Fitting a nanobody to Treponema TnpB

This site mixes greasy side chains with acids, histidines and exposed backbone, so a binder has to cover nonpolar surface without stranding polar groups away from water. The target is the IS66 family insertion sequence element accessory protein TnpB from Treponema, and the binder is a nanobody.

Target sequence: MKVNLEEARIYVRPGATDLRKGVSGLCSIIGNEMNLDALCGSAFLFCNKTHKLLKVIFWDKTGFWLAQKRLEKATWPWPMNEEAAREIKSEQLDMLLTGIDFWHAHQELHFKSAY

Starting nanobody: EVQLVESGGGVVQPGGSLRLSCAASGFTISTYDLYWYRQAAGIERELIASINVYGDIWYVKSVKGRFTISRDNSENTMYLQMNSLRAEDTGLYYCATLDRSGYSPDSPLHWGQGTLVTVSS

Predicted structure:
């Protein structure tokens, strides 16, 4: 079976998540804290307090996939705001997984633009 | 004071090349993520390339394979090599930086003034 997240809706949970939780614990966060449906075929992303560990969970009609990656030297550029969930595009996921701060890169300009 | 100064813009024919520079003063770029944006007239500014403090690089699809971002920490300068230029690449090109050391979620990007690139026959 091939996993293709290019066409899936992708959600991140801003802030730190306790990633010692397994599949059922993360599904509880998705339902109760993010107000989303863990079984809808979307991918859900979480980062721990140190910002070194990223977990991805998704449902593929028959079961949950859980993937994780720990950074050795760097930290994930993770949003730390009060949103319960944030939907991102696949391009923003590519930026995140590359280590590029997609969140600040889309920040609105408060200075006059020189265009 | 913190400043970014772009240079290297100009008029070039389709298929041509330009190399943009972004020289930083008032800070050292070694602890900053670096970005290039472009803005065509009447359109929102778009991110086209980024390089982080660890050397990881990202490009938007429309420039991938044609543009190359780089940084030279010893010269305190970021570059954008633009090859195989097209008419749709015409616009004002901005560099921007984000401080990664001890940064808060509310910290703004620092912007340059822009350098104009015109691709026309």
């Amino acid at each position: 079976m091939k996993v293709n997240l290019e066409e899936a809706r992708i959600y991140v949970r801003p802030g730190a998540t306790d990633l010692r939780k397994g599949v059922s614990g993360l599904c509880s966060i998705i339902g109760n804290e993010m107000n989303l449906d863990a079984l809808c075929g979307s991918a859900f992303l979480f980062c721990n307090k140190t910002h070194k560990l990223l977990k991805v969970i998704f449902w593929d009609k028959t079961g949950f996939w859980l993937a994780q990656k720990r950074l050795e030297k760097a930290t994930w550029p993770w949003p730390m705001n009060e949103e319960a969930a944030r939907e991102i595009k696949s391009e923003q996921l590519d930026m995140l997984l590359t280590g590029i701060d997609f969140w600040h890169a889309h920040q609105e300009l408060h200075f006059k633009s020189a265009y | 004071e913190v400043q970014l100064v772009e240079s290297g813009g100009g008029v070039v024919q389709p298929g041509g090349s330009l190399r943009l520079s972004c020289a930083a003063s008032g800070f050292t770029i070694s602890t900053y993520d670096l970005y290039w944006y472009r803005q065509a007239a009447g359109i929102e500014r778009e991110l086209i390339a980024s390089i982080n403090v660890y050397g990881d690089i990202w490009y938007v699809k429309s420039v991938k394979g044609r543009f190359t971002i780089s940084r030279d920490n010893s010269e305190n300068t970021m570059y954008l090599q633009m090859n195989s230029l097209r008419a749709e690449d015409t616009g004002l090109y901005y560099c921007a930086t984000l401080d990664r050391s001890g940064y808060s979620p509310d910290s703004p990007l620092h912007w340059g003034q822009g350098t104009l690139v015109t691709v026309s026959s």

All structures and binding changes here come from computation, with nothing measured at the bench. Numbering runs sequentially along each chain, not by an antibody scheme. Each trial mutates the parent sequence, meaning the best design so far.

Trial 1 is G102->D in CDR3. Taken alone, this variant may well bind more tightly than the parent sequence, by prediction, and it is kept. Neither glycine nor aspartate holds a contact with the target, so the interface offers no explanation.

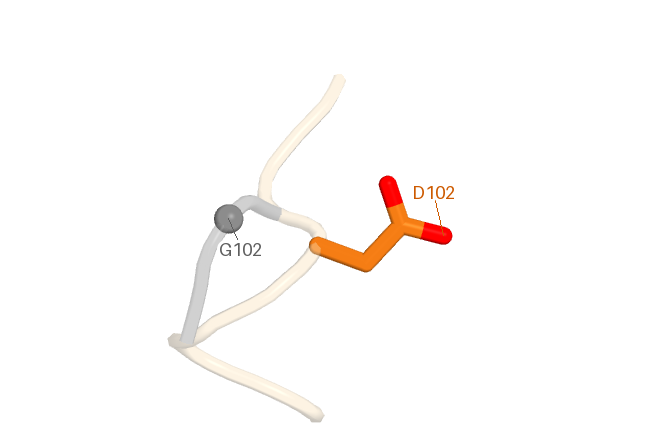
G102->D, with no target residue near enough to draw; close-ups show old side chains in gray, new ones in orange and target residues in blue. Dashes in these pictures mark polar contacts in a single prediction; the text counts only contacts that most of the models share.

In trial 2, I57->P with R100->N renders the modelled binder far less sticky, and both are dropped. In the parent, I57 grazes target T98, and R100 grazes target T75 and G99. The variant cannot be placed reliably, so neither mutation can be singled out.

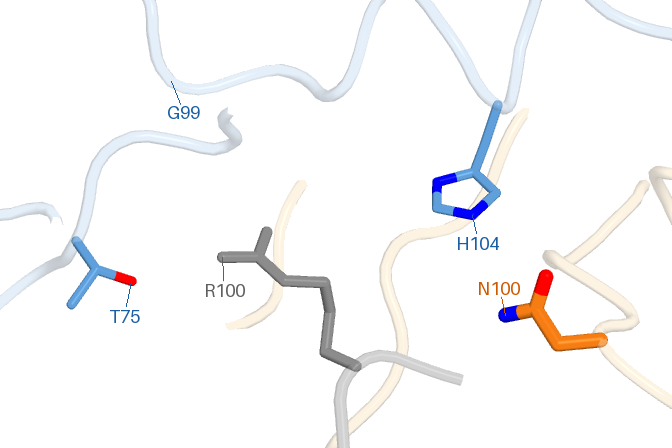
R100->N, overlaid on the parent pose, with target T75, G99 and H104.

For trial 3, let's talk about Y54->G with D56->N in CDR2. The pair hurts predicted binding and is discarded. Glycine gives up the ring that rests on target A74, while N56 trades packing against target T98 for a hydrogen bond to its backbone. That bond apparently cannot cover the losses, which include some CDR3 packing.

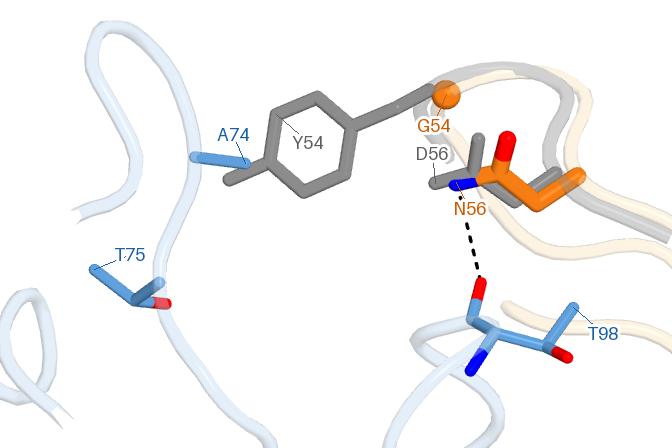
Y54->G and D56->N with target A74, T75 and T98.

Trial 4, S101->R with S107->Q, looks like a better binder in the model, and both carry forward. Position 101 makes no lasting contact either way, and 107 still only brushes target H104. Binder Y103 gains packing against target P77, so the benefit may come indirectly through the shape of CDR3.

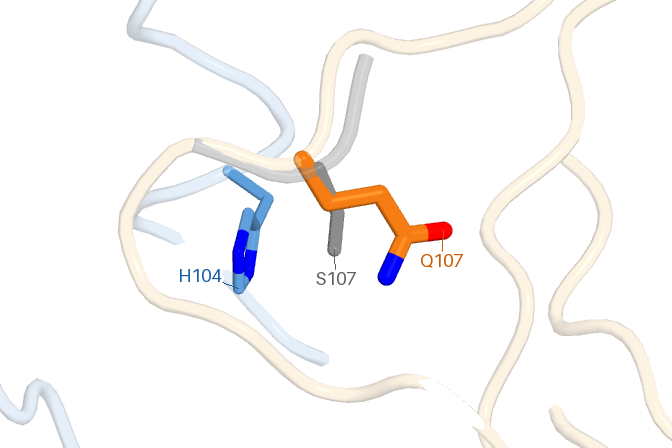
S107->Q with target H104.

For trial 5, I51->M with Q107->Y, predicted affinity declines and the parent sequence stays. The two positions remain at the fringes of target I100 and H104, respectively. Binder Y103 leaves target D101 and H104 and hydrogen bonds to T75, possibly a poor exchange.

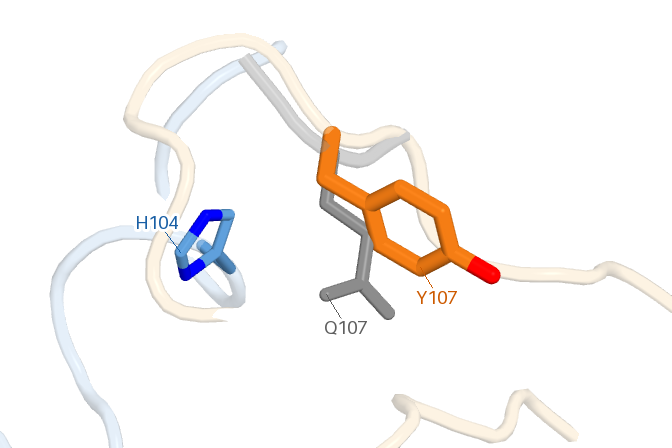
Q107->Y with target H104.

Trial 6 combines Y35->F and Y103->R. The prediction is that this variant may well bind more tightly, so it becomes the parent sequence. F35 still lies against target A105 but lacks the hydroxyl that bonded to the D101 backbone. R103 only skims target W76, P77 and M80, where tyrosine packed against P77, D101, W103 and H104. Binder R100 gains a hydrogen bond to the target G99 backbone, but the contacts hardly explain the gain.

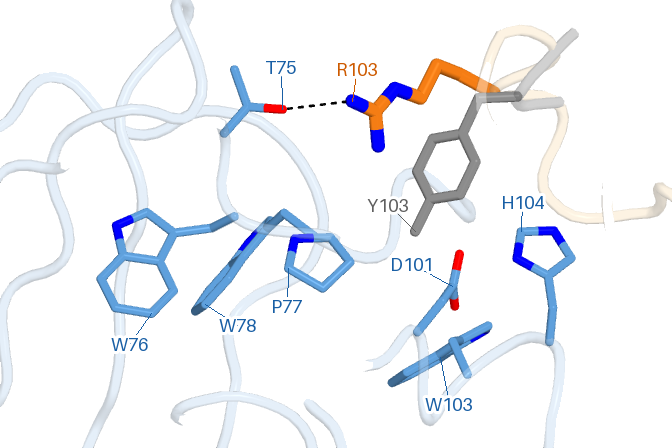
Y103->R with target T75, W76, P77, W78, D101, W103 and H104.

In trial 7, F35->I with S104->Y makes the binder far less sticky in the model, and neither is kept. Isoleucine scarcely reaches target A105, and position 104 loses its backbone hydrogen bond to target H104. Either loss could be responsible.

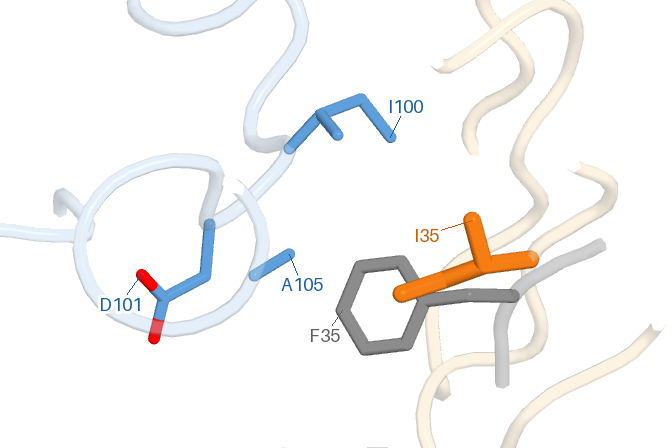
F35->I with target I100, D101 and A105.

Trial 8 brings us to F35->Y. It leaves predicted binding about the same, so F35 stays. Tyrosine covers target A105 and restores the bond to the D101 backbone, while binder W58 slips off target I100. The hydroxyl seems optional, which points to Y103->R as the useful mutation in trial 6.

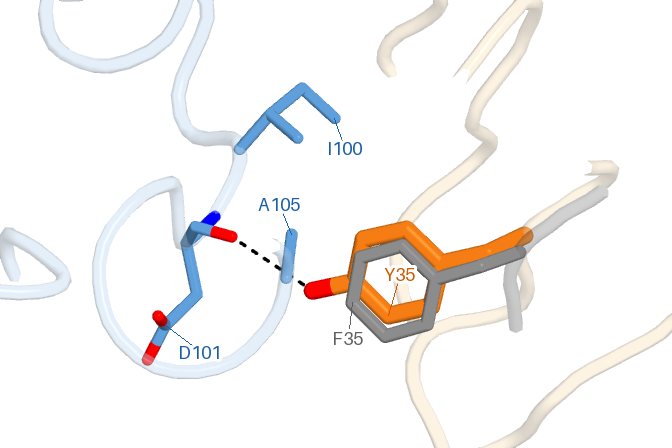
F35->Y with target I100, D101 and A105.

Trial 9, F35->S with R103->L, looks like a worse binder by prediction and is set aside. Serine appears too short to reach target A105, and L103 only grazes target M80. Binder L47 and N52 also lose their packing against target M95 and I100.

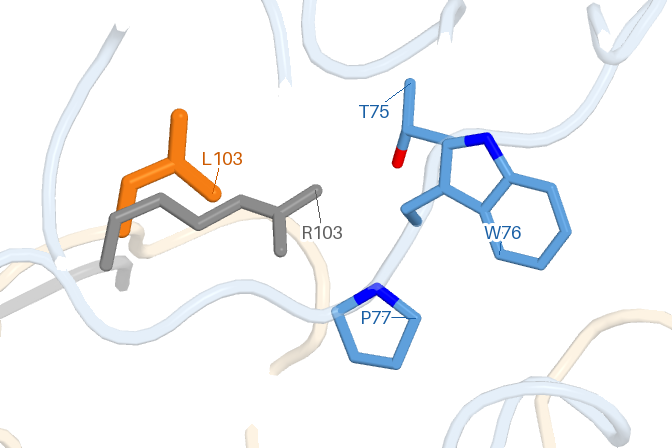
R103->L with target T75, W76 and P77.

For trial 10, R103->T with L109->Y, computed affinity falls and both are rejected. T103 has no stable contact. Y109 goes beyond leucine's light touch, packing against target H104 and A105 and bonding to the D101 backbone. However, the pose shifts and binder F35 and Y37 lose target A105, suggesting that the new ring competes with them.

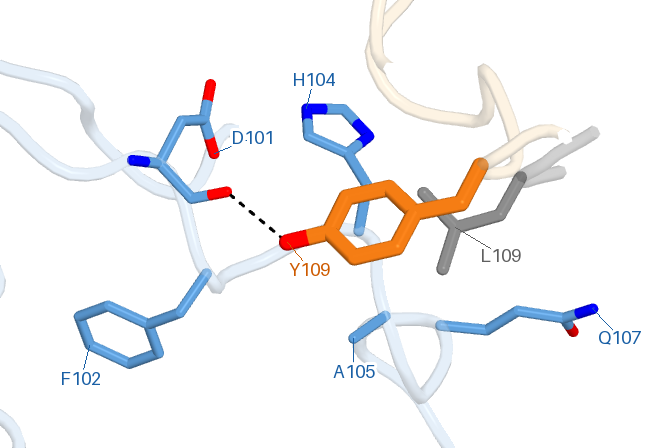
L109->Y with target D101, F102, H104, A105 and Q107.

Trial 11 pairs R103->Y with D106->Y. As modelled, it may well bind more tightly than the parent sequence, and both are kept. Y103 replaces arginine's glancing contacts with packing against target H51. Y106 lies against target W103 and H110, where aspartate merely brushed H104. Rings plausibly suit these aromatic neighbors, though the credit cannot be divided.

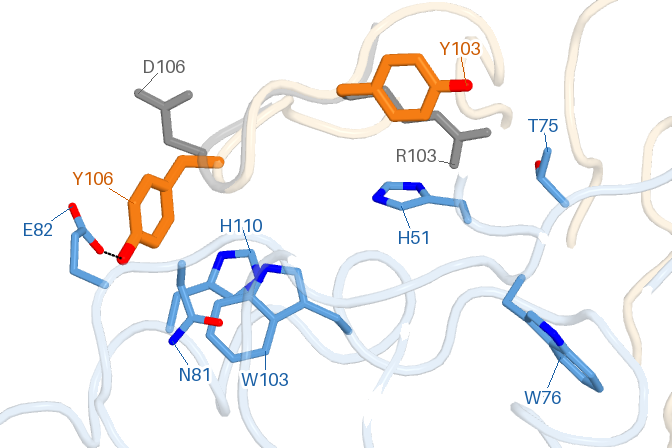
R103->Y and D106->Y with target residues including H51, W103 and H110.

In trial 12, Y54->F with R100->Y is predicted to leave the binder far less sticky, and the pair is dropped. The parent sets Y54 against target A74 and bonds R100 to the target T75 backbone. The variant has no trustworthy pose, so it cannot show whether the Y54 hydroxyl matters.

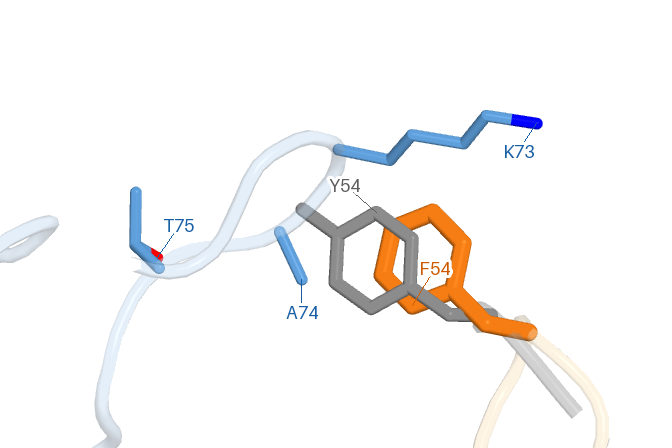
Y54->F with target K73, A74 and T75.

For trial 13, consider D56->T with P105->Y. The pair badly hurts predicted binding and is not kept. T56 loosens the contact with target T98. Y105 still meets target M80 and N81 but loses the backbone hydrogen bonds to W103 and H104, perhaps because proline's rigidity positions the loop. Binder F35, Y37 and L47 lose contacts too.

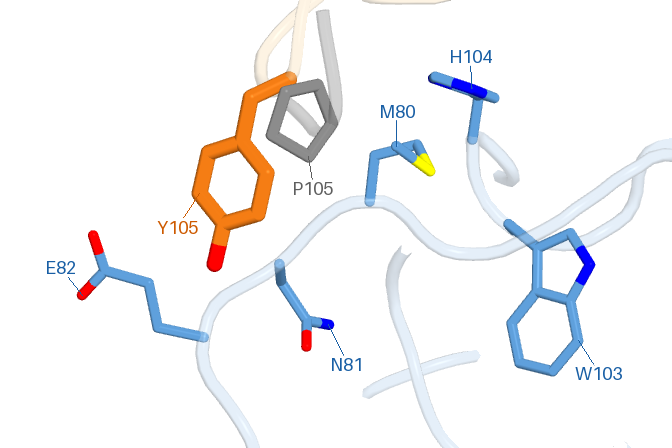
P105->Y with target M80, N81, E82, W103 and H104.

Trial 14, Y54->G alone, looks like a far worse binder in the model, so tyrosine stays. Packing against target A74 disappears, and binder Y106 comes away from target W103 and H110. The ring at 54 may therefore help seat the whole nanobody.

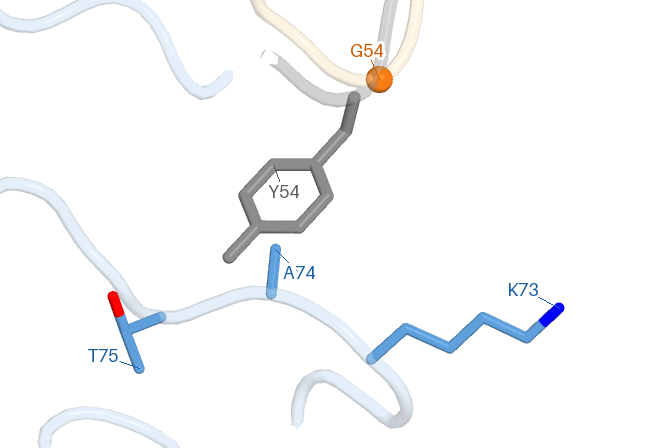
Y54->G with target K73, A74 and T75.

For trial 15, S50->K with R100->Y, predicted affinity drops steeply and the parent sequence stands. Lysine may be too long and charged for serine's place against target I100, and tyrosine may not reproduce arginine's bond to the target T75 backbone. Without a reliable pose, both ideas are conjecture.

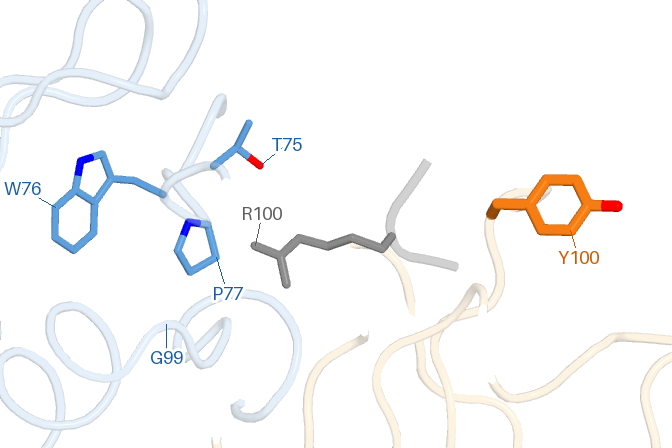
R100->Y, overlaid on the parent pose, with target T75, W76, P77 and G99.

Trial 16 is L98->P with R100->P. This variant may well bind far less tightly, by prediction, and is discarded. P98 keeps target H104 but loses D101, and P100 loses the bond to target T75. Binder D33 also ends up near target D101, where the like charges probably repel.

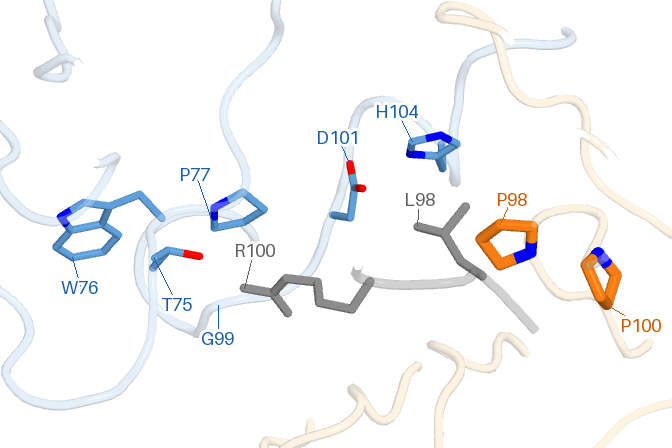
L98->P and R100->P with target T75, W76, P77, G99, D101 and H104.

In trial 17, R100->N with L109->E renders the modelled binder far less sticky, and neither carries forward. The arginine that bonds to target T75 is gone, and an acid replaces the leucine bordering target H104. No dependable pose emerges to show which matters more.

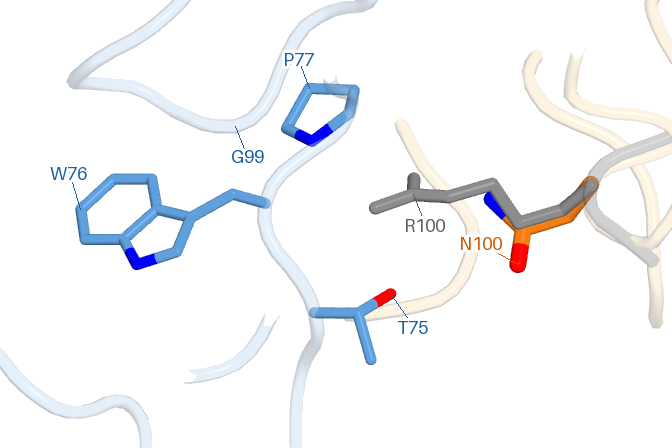
R100->N, overlaid on the parent pose, with target T75, W76, P77 and G99.

For trial 18, let's look at D56->N. It greatly hurts predicted binding, so aspartate stays. Asparagine still sits against target T98, yet binder L47 loses target M95, and binder W58 and P105 lose hydrogen bonds to target D94 and W103. The charge may matter, although the local contacts do not show why. This mutation and Y54->G cost less together in trial 3 than either does singly, so the penalty may depend on the parent.

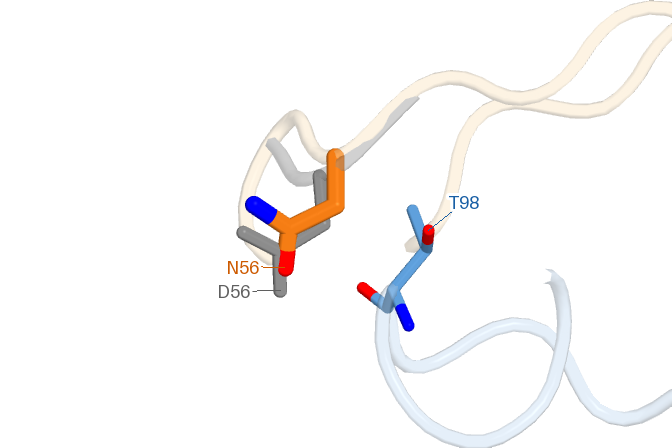
D56->N with target T98.

The best design overall comes from trial 11 and carries Y35->F, S101->R, G102->D, D106->Y and S107->Q. Its interface is modelled with confidence, and it is predicted to bind far better than the start.

Final nanobody: EVQLVESGGGVVQPGGSLRLSCAASGFTISTYDLFWYRQAAGIERELIASINVYGDIWYVKSVKGRFTISRDNSENTMYLQMNSLRAEDTGLYYCATLDRRDYSPYQPLHWGQGTLVTVSS

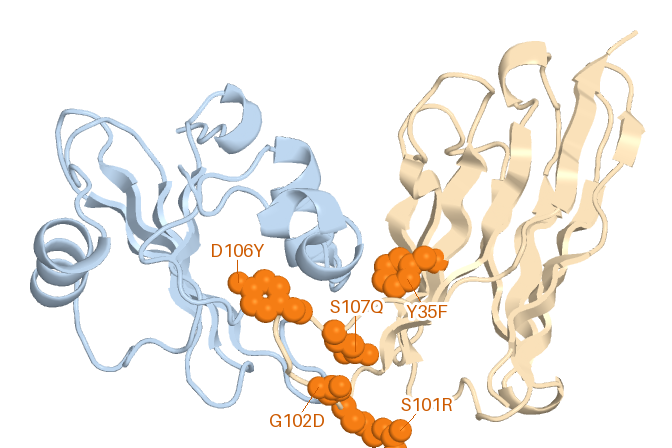
The final complex, with the target pale blue, the binder pale orange and side chains that differ from the start as orange spheres.

The predictions favor an aromatic ring, phenylalanine or tyrosine, at binder position 35 over target A105, with binder Y37 bonding to that residue's backbone. Binder L47, S50, N52 and W58 cover the nonpolar patch at target M95 and I100, and W58 also bonds to target D94. Single mutations give the clearest support to binder Y54 against target A74 and binder D56 against target T98.

In CDR3, the favored arrangement has L98 against target D101 and H104, R100 bonding to the target T75 backbone, and S104 and P105 offering backbone hydrogen bonds around target H104. Tyrosines at 103 and 106 meet target H51, W103 and H110. This evidence comes from paired mutations, though every pair that removes R100 fares far worse. Binder D102 is favored without any steady contact. The predictions argue against small or branched residues at 35, glycine at 54 and neutral replacements at 56, and more tentatively against lysine at 50, prolines at 57, 98 or 100, and added rings that displace existing contacts.